Edits to a minibinder against a MarR family regulator

The target was a DNA-binding MarR family transcriptional regulator from Micrococcales.

Target sequence: MTELRVLYHDLVRFETELWTAIDARLRANCDMQLTWFEIMQLLRHREGQRVHDVAREFVITVGGASKVIDRIEAAGLCRRVPNPNDRRSTLIVLTAAGKARVDETAPVFEDELARRFSAILGSAELDRMAAGLRLLRSASDTDDRSKIV

Starting binder, 74 residues: MTLDAYAHAAAKVRVRLFATDGDPTDEQIQDMADDHVQYLREEVGEELGLTEDDYAEAAEAFIRHAKAFVESQR

Folding the sequences together gives this model.
């Protein structure tokens, strides 16, 4: 019998521990903070991203996303370029340095995920956990139009 | 999902995203709360019927959760 209160506490603690471990390792081994890596990985794998697209992905305002993008641009890892399909907007693209940094960081990120998941759970256990989480997330997406109470 | 639950999730995201060089100041936490409230106004508030009292409640809940999250990192 699964006790839902214990499950909730374990999920919260594990997420925090995982995030902190990944962030610490990326800073130590790659001189890269996890949040920047996540944004840059989005930019690396999706073309045509605008500030609005980043804001939507990270559930923050356009102004908030613009501030983080400015910091990444100041570090020389991305740039704003004219959008050839919409002159009133700009696209965010990684620089050559930004692409290199993502490509160098990605295997370290993946290795830490493997240490925290695959090294501890067998594949069947991991598959069941992933399926359960996806199901829970899909149900939550369907209910997003529910009133906030 | 309650306003408290939204604030709890939003606080973690915003502290991680915006407070990259140590603990955020009270002013920085307030800026993050303002971003959270603005996000609610722009993206969900009218469709969910949120009132100004709801936005004030969301800001207060955000600040509480952000401070608690920062404390848990120590």
């Amino acid at each position: 019998m699964t006790e839902l209160r214990v499950l909730y506490h374990d999920l919260v603690r594990f997420e925090t521990e995982l995030w902190t471990a990944i962030d610490a390792r990326l800073r130590a081994n790659c001189d890269m903070q996890l949040t920047w890596f996540e944004i840059m990985q989005l930019l690396r794998h999706r073309e045509g991203q605008r500030v609005h697209d980043v804001a939507r992905e990270f559930v923050i305002t356009v102004g908030g996303a613009s501030k983080v993008i400015d910091r990444i641009e100041a570090a020389g890892l991305c740039r704003r370029v004219p959008n050839p399909n919409d002159r009133r907007s700009t696209l965010i693209v990684l620089t050559a340095a930004g692409k290199a940094r993502v490509d160098e960081t990605a295997p370290v990120f993946e290795d830490e995920l493997a240490r925290r998941f695959s090294a501890i759970l067998g594949s069947a256990e991991l598959d069941r956990m992933a399926a359960g989480l996806r199901l829970l997330r899909s149900a939550s997406d369907t209910d997003d139009r529910s009133k906030i109470v | 999902m309650t306003l408290d639950a939204y604030a709890h999730a939003a606080a973690k995201v915003r502290v991680r995203l915006f407070a990259t060089d140590g603990d955020p100041t009270d002013e920085q936490i307030q800026d993050m709360a303002d971003d959270h409230v603005q996000y609610l106004r722009e993206e969900v508030g009218e469709e969910l019927g949120l009132t100004e009292d709801d936005y004030a409640e969301a800001a207060e809940a955000f600040i509480r959760h952000a401070k608690a999250f920062v404390e848990s990192q120590r």

Nothing here rests on measured binding; every structure and outcome was predicted.

Mutant 1. With Tyr39→Ala, the binder was predicted to bind far less avidly than the starting design. Tyr39, in the binder's second helix, had rested against the target's loop residues Val59 and Ile60, and the mutant could not be placed reliably on the target. Alanine's methyl group was probably too small to cover that hydrophobic patch. The starting sequence remained the working design.

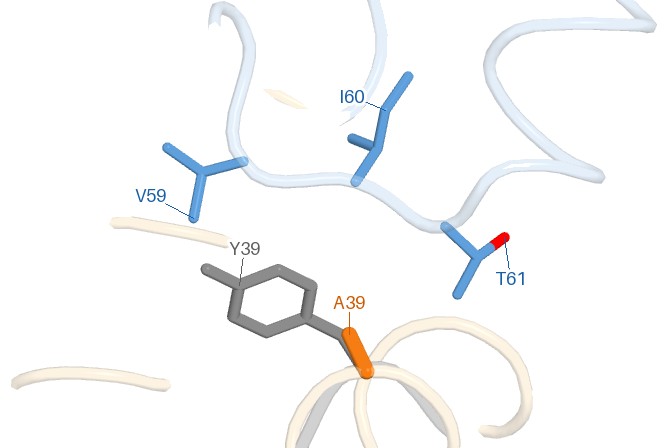
Tyr39→Ala laid onto the earlier design's pose near Val59, Ile60 and Thr61, with the old side chain gray, the new one orange and target residues blue. Each close-up shows one of several predicted models, with close polar atoms joined by dashes; some don't hold up in repeat predictions, and the text doesn't count them.

Mutant 2. When Leu50→Phe was introduced into the working design, predicted binding was essentially unchanged. Neither side chain at this binder loop position kept a lasting contact with the target. Elsewhere, binder Thr20 gained a hydrogen bond to target Arg71, without evident benefit. The edit was not kept.

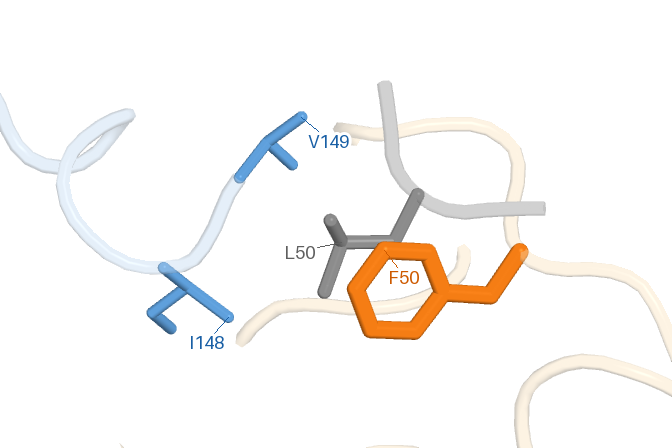
Leu50→Phe, with target Ile148 and Val149.

Mutant 3. Arg16→Glu and Leu48→Phe were tried together, and modelled binding dropped sharply. Arg16, in the binder's first helix, had formed a salt bridge with target Glu15 and lain against Trp19, while Leu48 in the second helix had touched target Ile148. No dependable binding mode remained. Placing an acid near Glu15 plausibly turned attraction into repulsion, but the bulkier residue at 48 could also have contributed. Both edits were dropped.

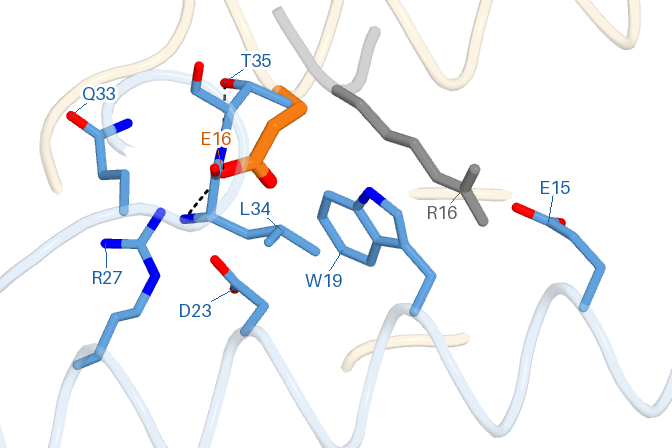
Arg16→Glu, with target residues including Glu15, Trp19 and Thr35.

Mutant 4. The Phe18→Asp edit severely compromised predicted affinity. Phe18, in the binder's first helix, had lain over target Gly64 and Val68, and the mutant's position on the target was uncertain. Glycine leaves room on a helix surface for a flat ring, and a short, charged aspartate was probably a poor match for such a nonpolar spot. Phenylalanine stayed.

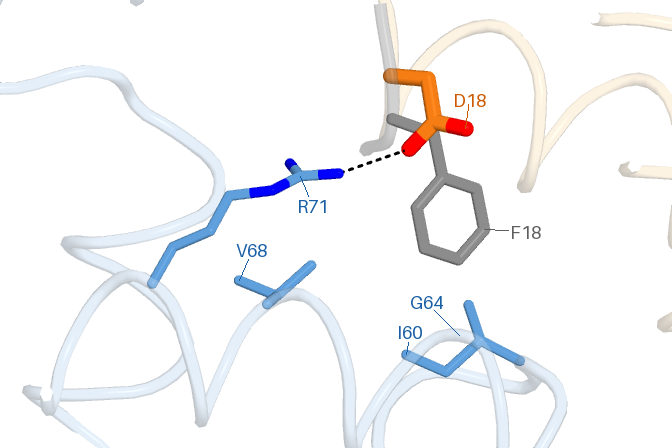
Phe18→Asp, with target Ile60, Gly64, Val68 and Arg71.

Mutant 5. The next edits were Arg16→Ala and Leu17→Met, under which predicted binding worsened greatly. Binder Leu17 had sat against target Thr35 and Ile60, beside Arg16's contacts with Glu15 and Trp19. No trustworthy complex emerged. Alanine could supply neither arginine's charge nor its reach, which might have been enough to explain the loss, so the effect of the flexible methionine remained unknown. Neither edit was retained.

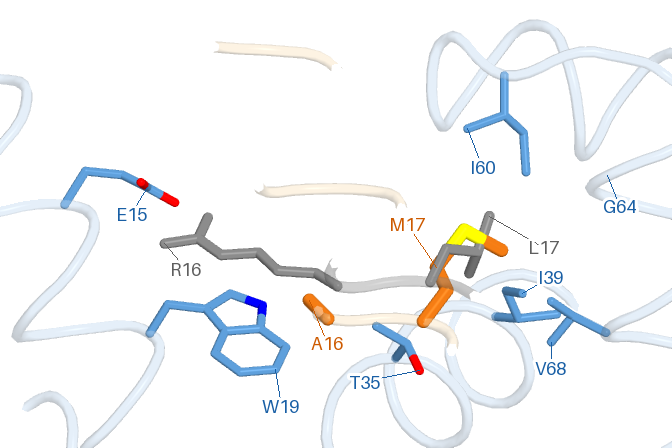
Arg16→Ala and Leu17→Met, with target residues including Glu15, Trp19, Thr35 and Ile60.

Mutant 6. Here Lys12→Arg was examined, and computed binding was about the same. Lys12, in the binder's first helix, had formed a salt bridge with target Glu15, and arginine formed it too. Either positive side chain apparently served, and the working design kept lysine.

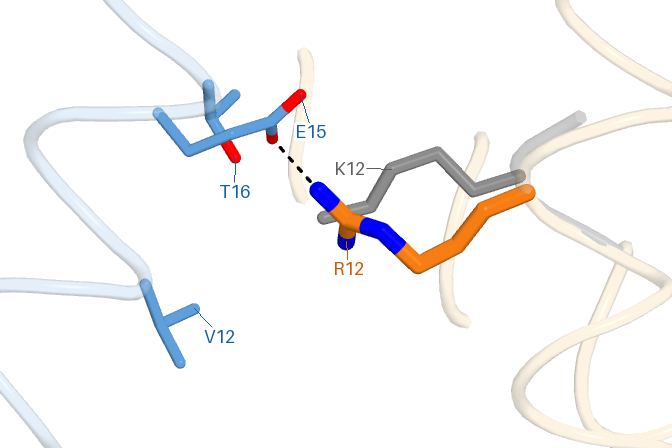
Lys12→Arg, with target Val12, Glu15 and Thr16.

Mutant 7. The binder with Arg16→Phe was expected to bind far less avidly than the working design. Arginine's contacts with target Glu15 and Trp19 gave way to an unreliable placement of the whole binder. A phenyl ring might in principle stack against tryptophan, but it cannot pair with glutamate. This single edit suggested that bulk could not stand in for positive charge here, and it was discarded.

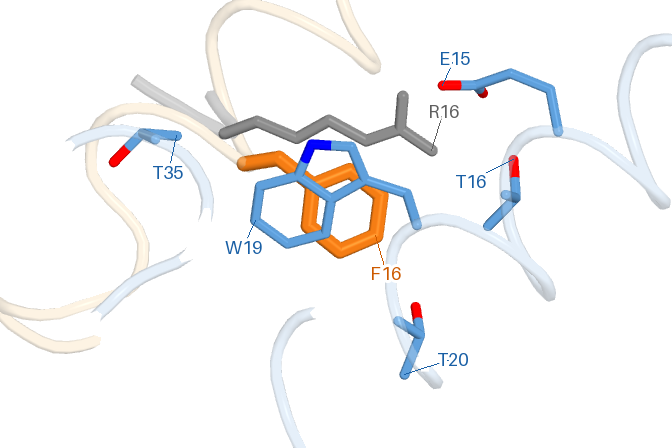
Arg16→Phe, with target residues including Glu15, Trp19 and Thr35.

Mutant 8. When Thr2→Leu and Leu17→Thr were introduced, predicted binding was weakened. Thr2, in the binder's opening loop, had only grazed target Val149, whereas Leu17 had nestled against Thr35 and Ile60. The mutant had no well-defined bound position. A smaller, more polar residue at 17 seemed the likelier cause, although the edits were not separated. Both were set aside.

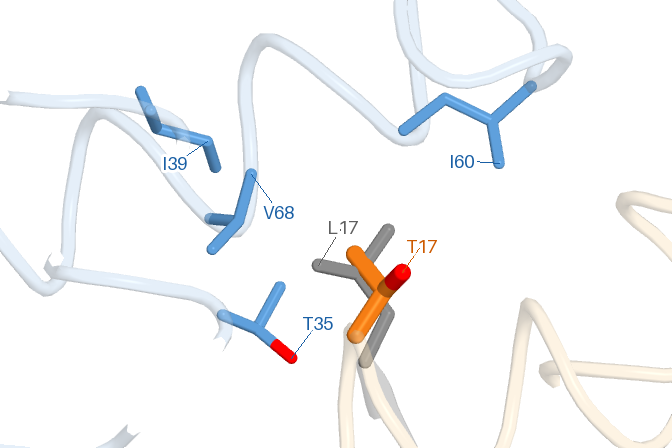
Leu17→Thr, with target Thr35, Ile39, Ile60 and Val68.

Mutant 9. Phe18→Val was tried, and modelled binding fell steeply. The ring that had covered target Gly64 and Val68 was gone, and the mutant could not be docked with confidence. Valine is nonpolar yet fared poorly, as aspartate had, which suggested that the site needed phenylalanine's size or flat shape as well as its hydrophobicity. The working design was unchanged.

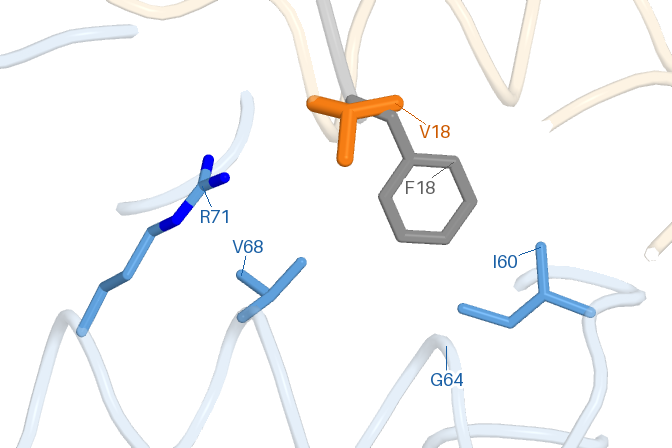
Phe18→Val, with target Ile60, Gly64, Val68 and Arg71.

Mutant 10. The Leu50→Met edit left predicted affinity much as it was. Like leucine and phenylalanine, methionine made no persistent target contact from this binder loop. The position appeared indifferent among these hydrophobic residues, and leucine was retained.

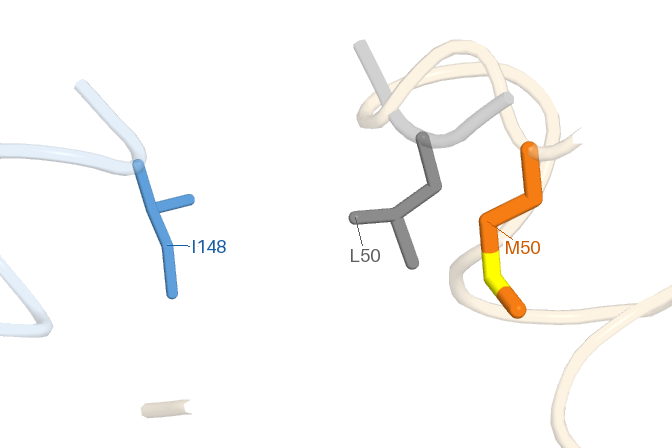
Leu50→Met, with target Ile148.

Mutant 11. The next edit was Leu3→Thr, under which predicted binding worsened greatly. Leu3, at the start of the binder's first helix, had merely brushed target Ile148, yet the mutant had no credible placement. So small a contact did not explain the loss. Leucine may have supported the binder's own fold, since threonine is more polar and less suited to helices. The edit was rejected.

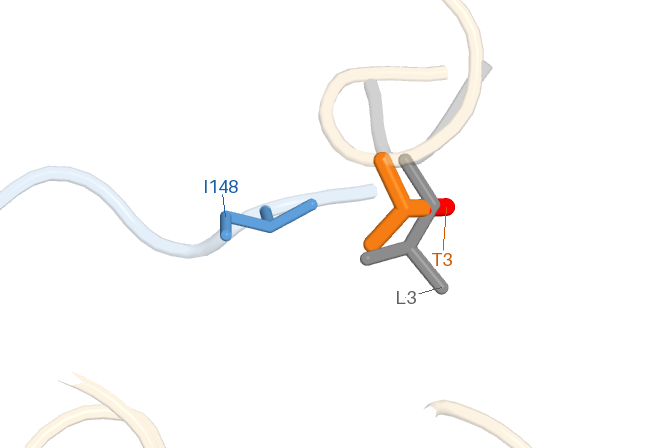
Leu3→Thr laid onto the earlier design's pose, with target Ile148.

Mutant 12. Here Tyr6→Arg was examined, and computed binding was enhanced. Tyr6, in the binder's first helix, had leaned on Ile148 near the end of the target chain, whereas arginine made only glancing contact with it. The contacts therefore did not account for the gain. A favorable charge near target Asp144 was conceivable, but no salt bridge was seen. This mutant became the working design.

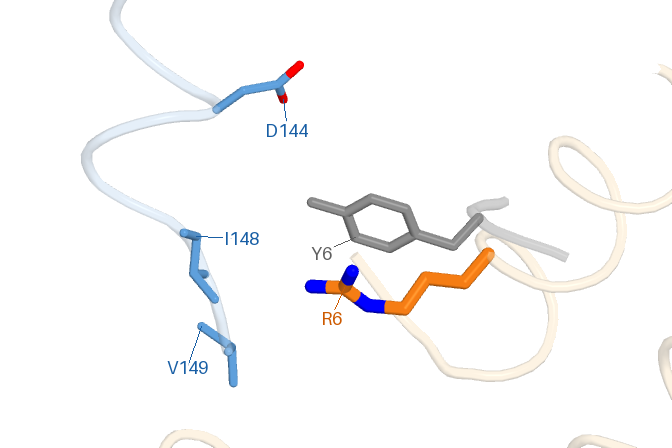
Tyr6→Arg, with target Asp144, Ile148 and Val149.

Mutant 13. The binder with Gln38→Lys and Tyr39→Asn was predicted to bind far less avidly than the working design. These second-helix neighbors had met the same target loop, Gln38 at Thr61 and Tyr39 at Val59 and Ile60. The mutant adopted no convincing pose. As with alanine earlier, losing the ring at 39 probably uncovered the hydrophobic patch, though the new charge at 38 could have shared the blame. Neither edit was carried forward.

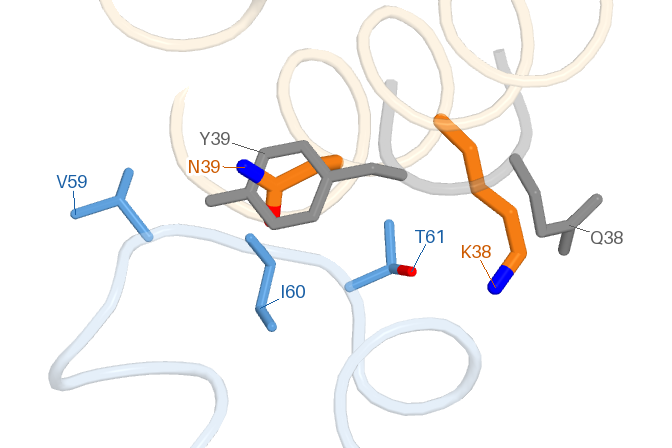
Gln38→Lys and Tyr39→Asn, with target Val59, Ile60 and Thr61.

Mutant 14. When Arg16→Lys was introduced, predicted binding was weakened. Lysine preserved the salt bridge to target Glu15 and the contact with Trp19, and its backbone hydrogen-bonded to Thr35. Elsewhere, binder Thr20 lost a contact with target Arg71. Keeping the charge seemed to keep the binder in place, unlike the earlier replacements at 16, but arginine's broad, flat guanidinium group may have suited the acid and the tryptophan ring better. Arginine stayed.

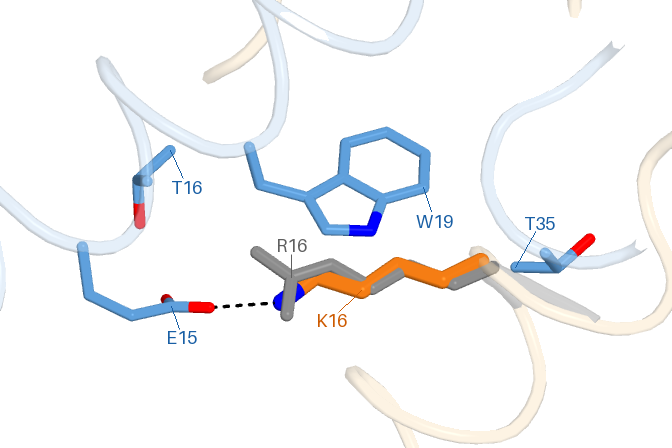
Arg16→Lys, with target Glu15, Thr16, Trp19 and Thr35.

Mutant 15. Leu17→Tyr and Glu47→Thr were tried together, and modelled binding dropped sharply. In the working design, Leu17 fitted among target Thr35, Phe58 and Ile60, while Glu47 in the second helix had no stable target partner. The mutant's binding mode was unresolved. Tyrosine may have been too large for that space, although a cost from threonine within a helix could not be excluded. Both edits were dropped.

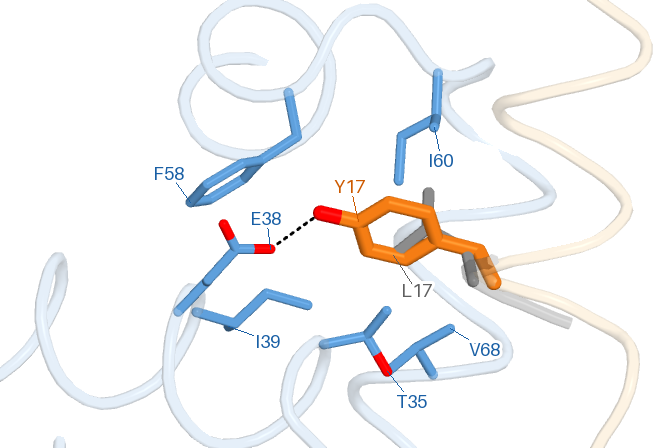
Leu17→Tyr, with target residues including Thr35, Phe58 and Ile60.

Mutant 16. The Val13→Arg and Ala19→Gly edits together boosted predicted affinity. Val13, in the binder's first helix, had only skimmed target Phe58 and Ile60, whereas arginine lay against Val59. In the following loop, Ala19 had made no lasting contact, and glycine lightly touched target Gln33 and Arg71. Binder Asp21 also gained a salt bridge with target Arg27, and Arg6 settled against target Val149, while binder Thr20 lost its contact with Arg71. Arginine's longer reach, a more pliable loop, or both may have helped. The pair entered the working design.

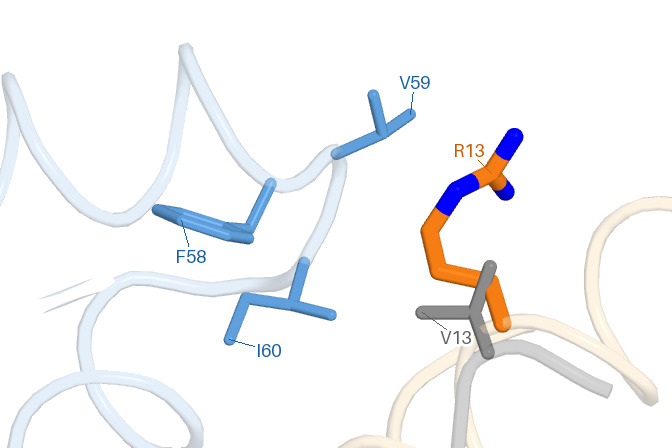
Val13→Arg, with target Phe58, Val59 and Ile60.

Mutant 17. The next edit was Leu17→Ile, under which predicted binding improved. Leucine had contacted target Thr35, Phe58 and Ile60, and isoleucine kept Phe58 and Ile60. Neighboring binder Phe18 also lost its contact with target Val68, so added contacts did not explain the gain. Isoleucine perhaps offered a better shape at the same size and hydrophobicity, a combination that methionine, threonine and tyrosine had not provided in their paired mutants. The edit was kept.

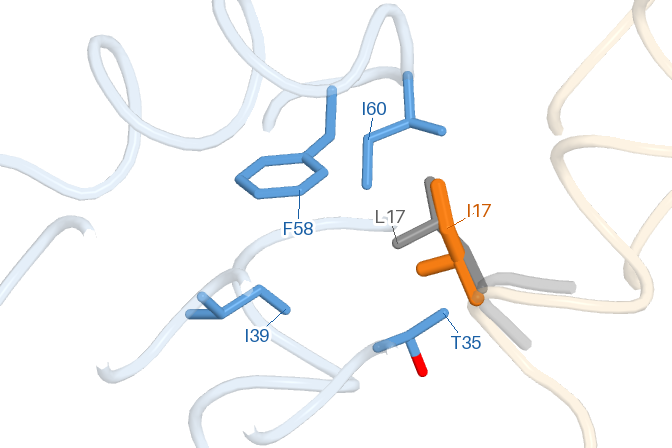
Leu17→Ile, with target Thr35, Ile39, Phe58 and Ile60.

The best design overall carried Tyr6→Arg, Val13→Arg, Leu17→Ile and Ala19→Gly. It was predicted to bind far better than the starting design, with a confidently modelled interface.

Final binder: MTLDARAHAAAKRRVRIFGTDGDPTDEQIQDMADDHVQYLREEVGEELGLTEDDYAEAAEAFIRHAKAFVESQR

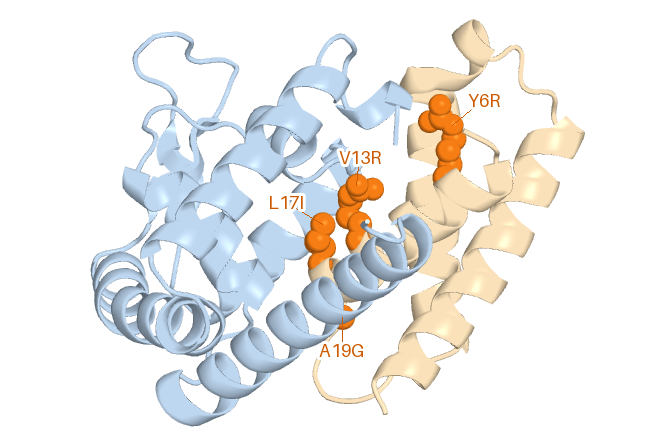
The whole final complex, with the target pale blue, the binder pale orange and the side chains that differ from the start as orange spheres.

The predictions favored a binder that covered the target's stretch from Phe58 to Gly64 with well-fitted nonpolar groups. That meant a mid-sized aliphatic residue at binder position 17, preferably isoleucine, against Phe58 and Ile60, and large aromatic rings at 18, over Ile60 and Gly64, and at 39, across Val59 to Thr61. Around them, binder Arg13 lay on Val59, Arg14 hydrogen-bonded to the Val59 backbone, and Asp35 and Gln38 met Thr61, though none of these was tested alone.

At target Glu15, the predictions favored positive charge: lysine or arginine at binder position 12, and specifically arginine at 16, where it also lay against Trp19. Arginine at 6 was preferred to tyrosine for unclear reasons, and Gly19 was supported only together with Arg13. The final model also paired binder Asp21 with target Arg27 and binder Glu47 with target Lys147, but their separate worth was unknown.

The predictions argued against removing the charge at 16, shrinking the rings at 18 or 39, and replacing Leu3 with threonine despite its slight contact. Threonine or tyrosine at 17 looked unfavorable too, although only in paired edits, and hydrophobic swaps at 50 offered nothing.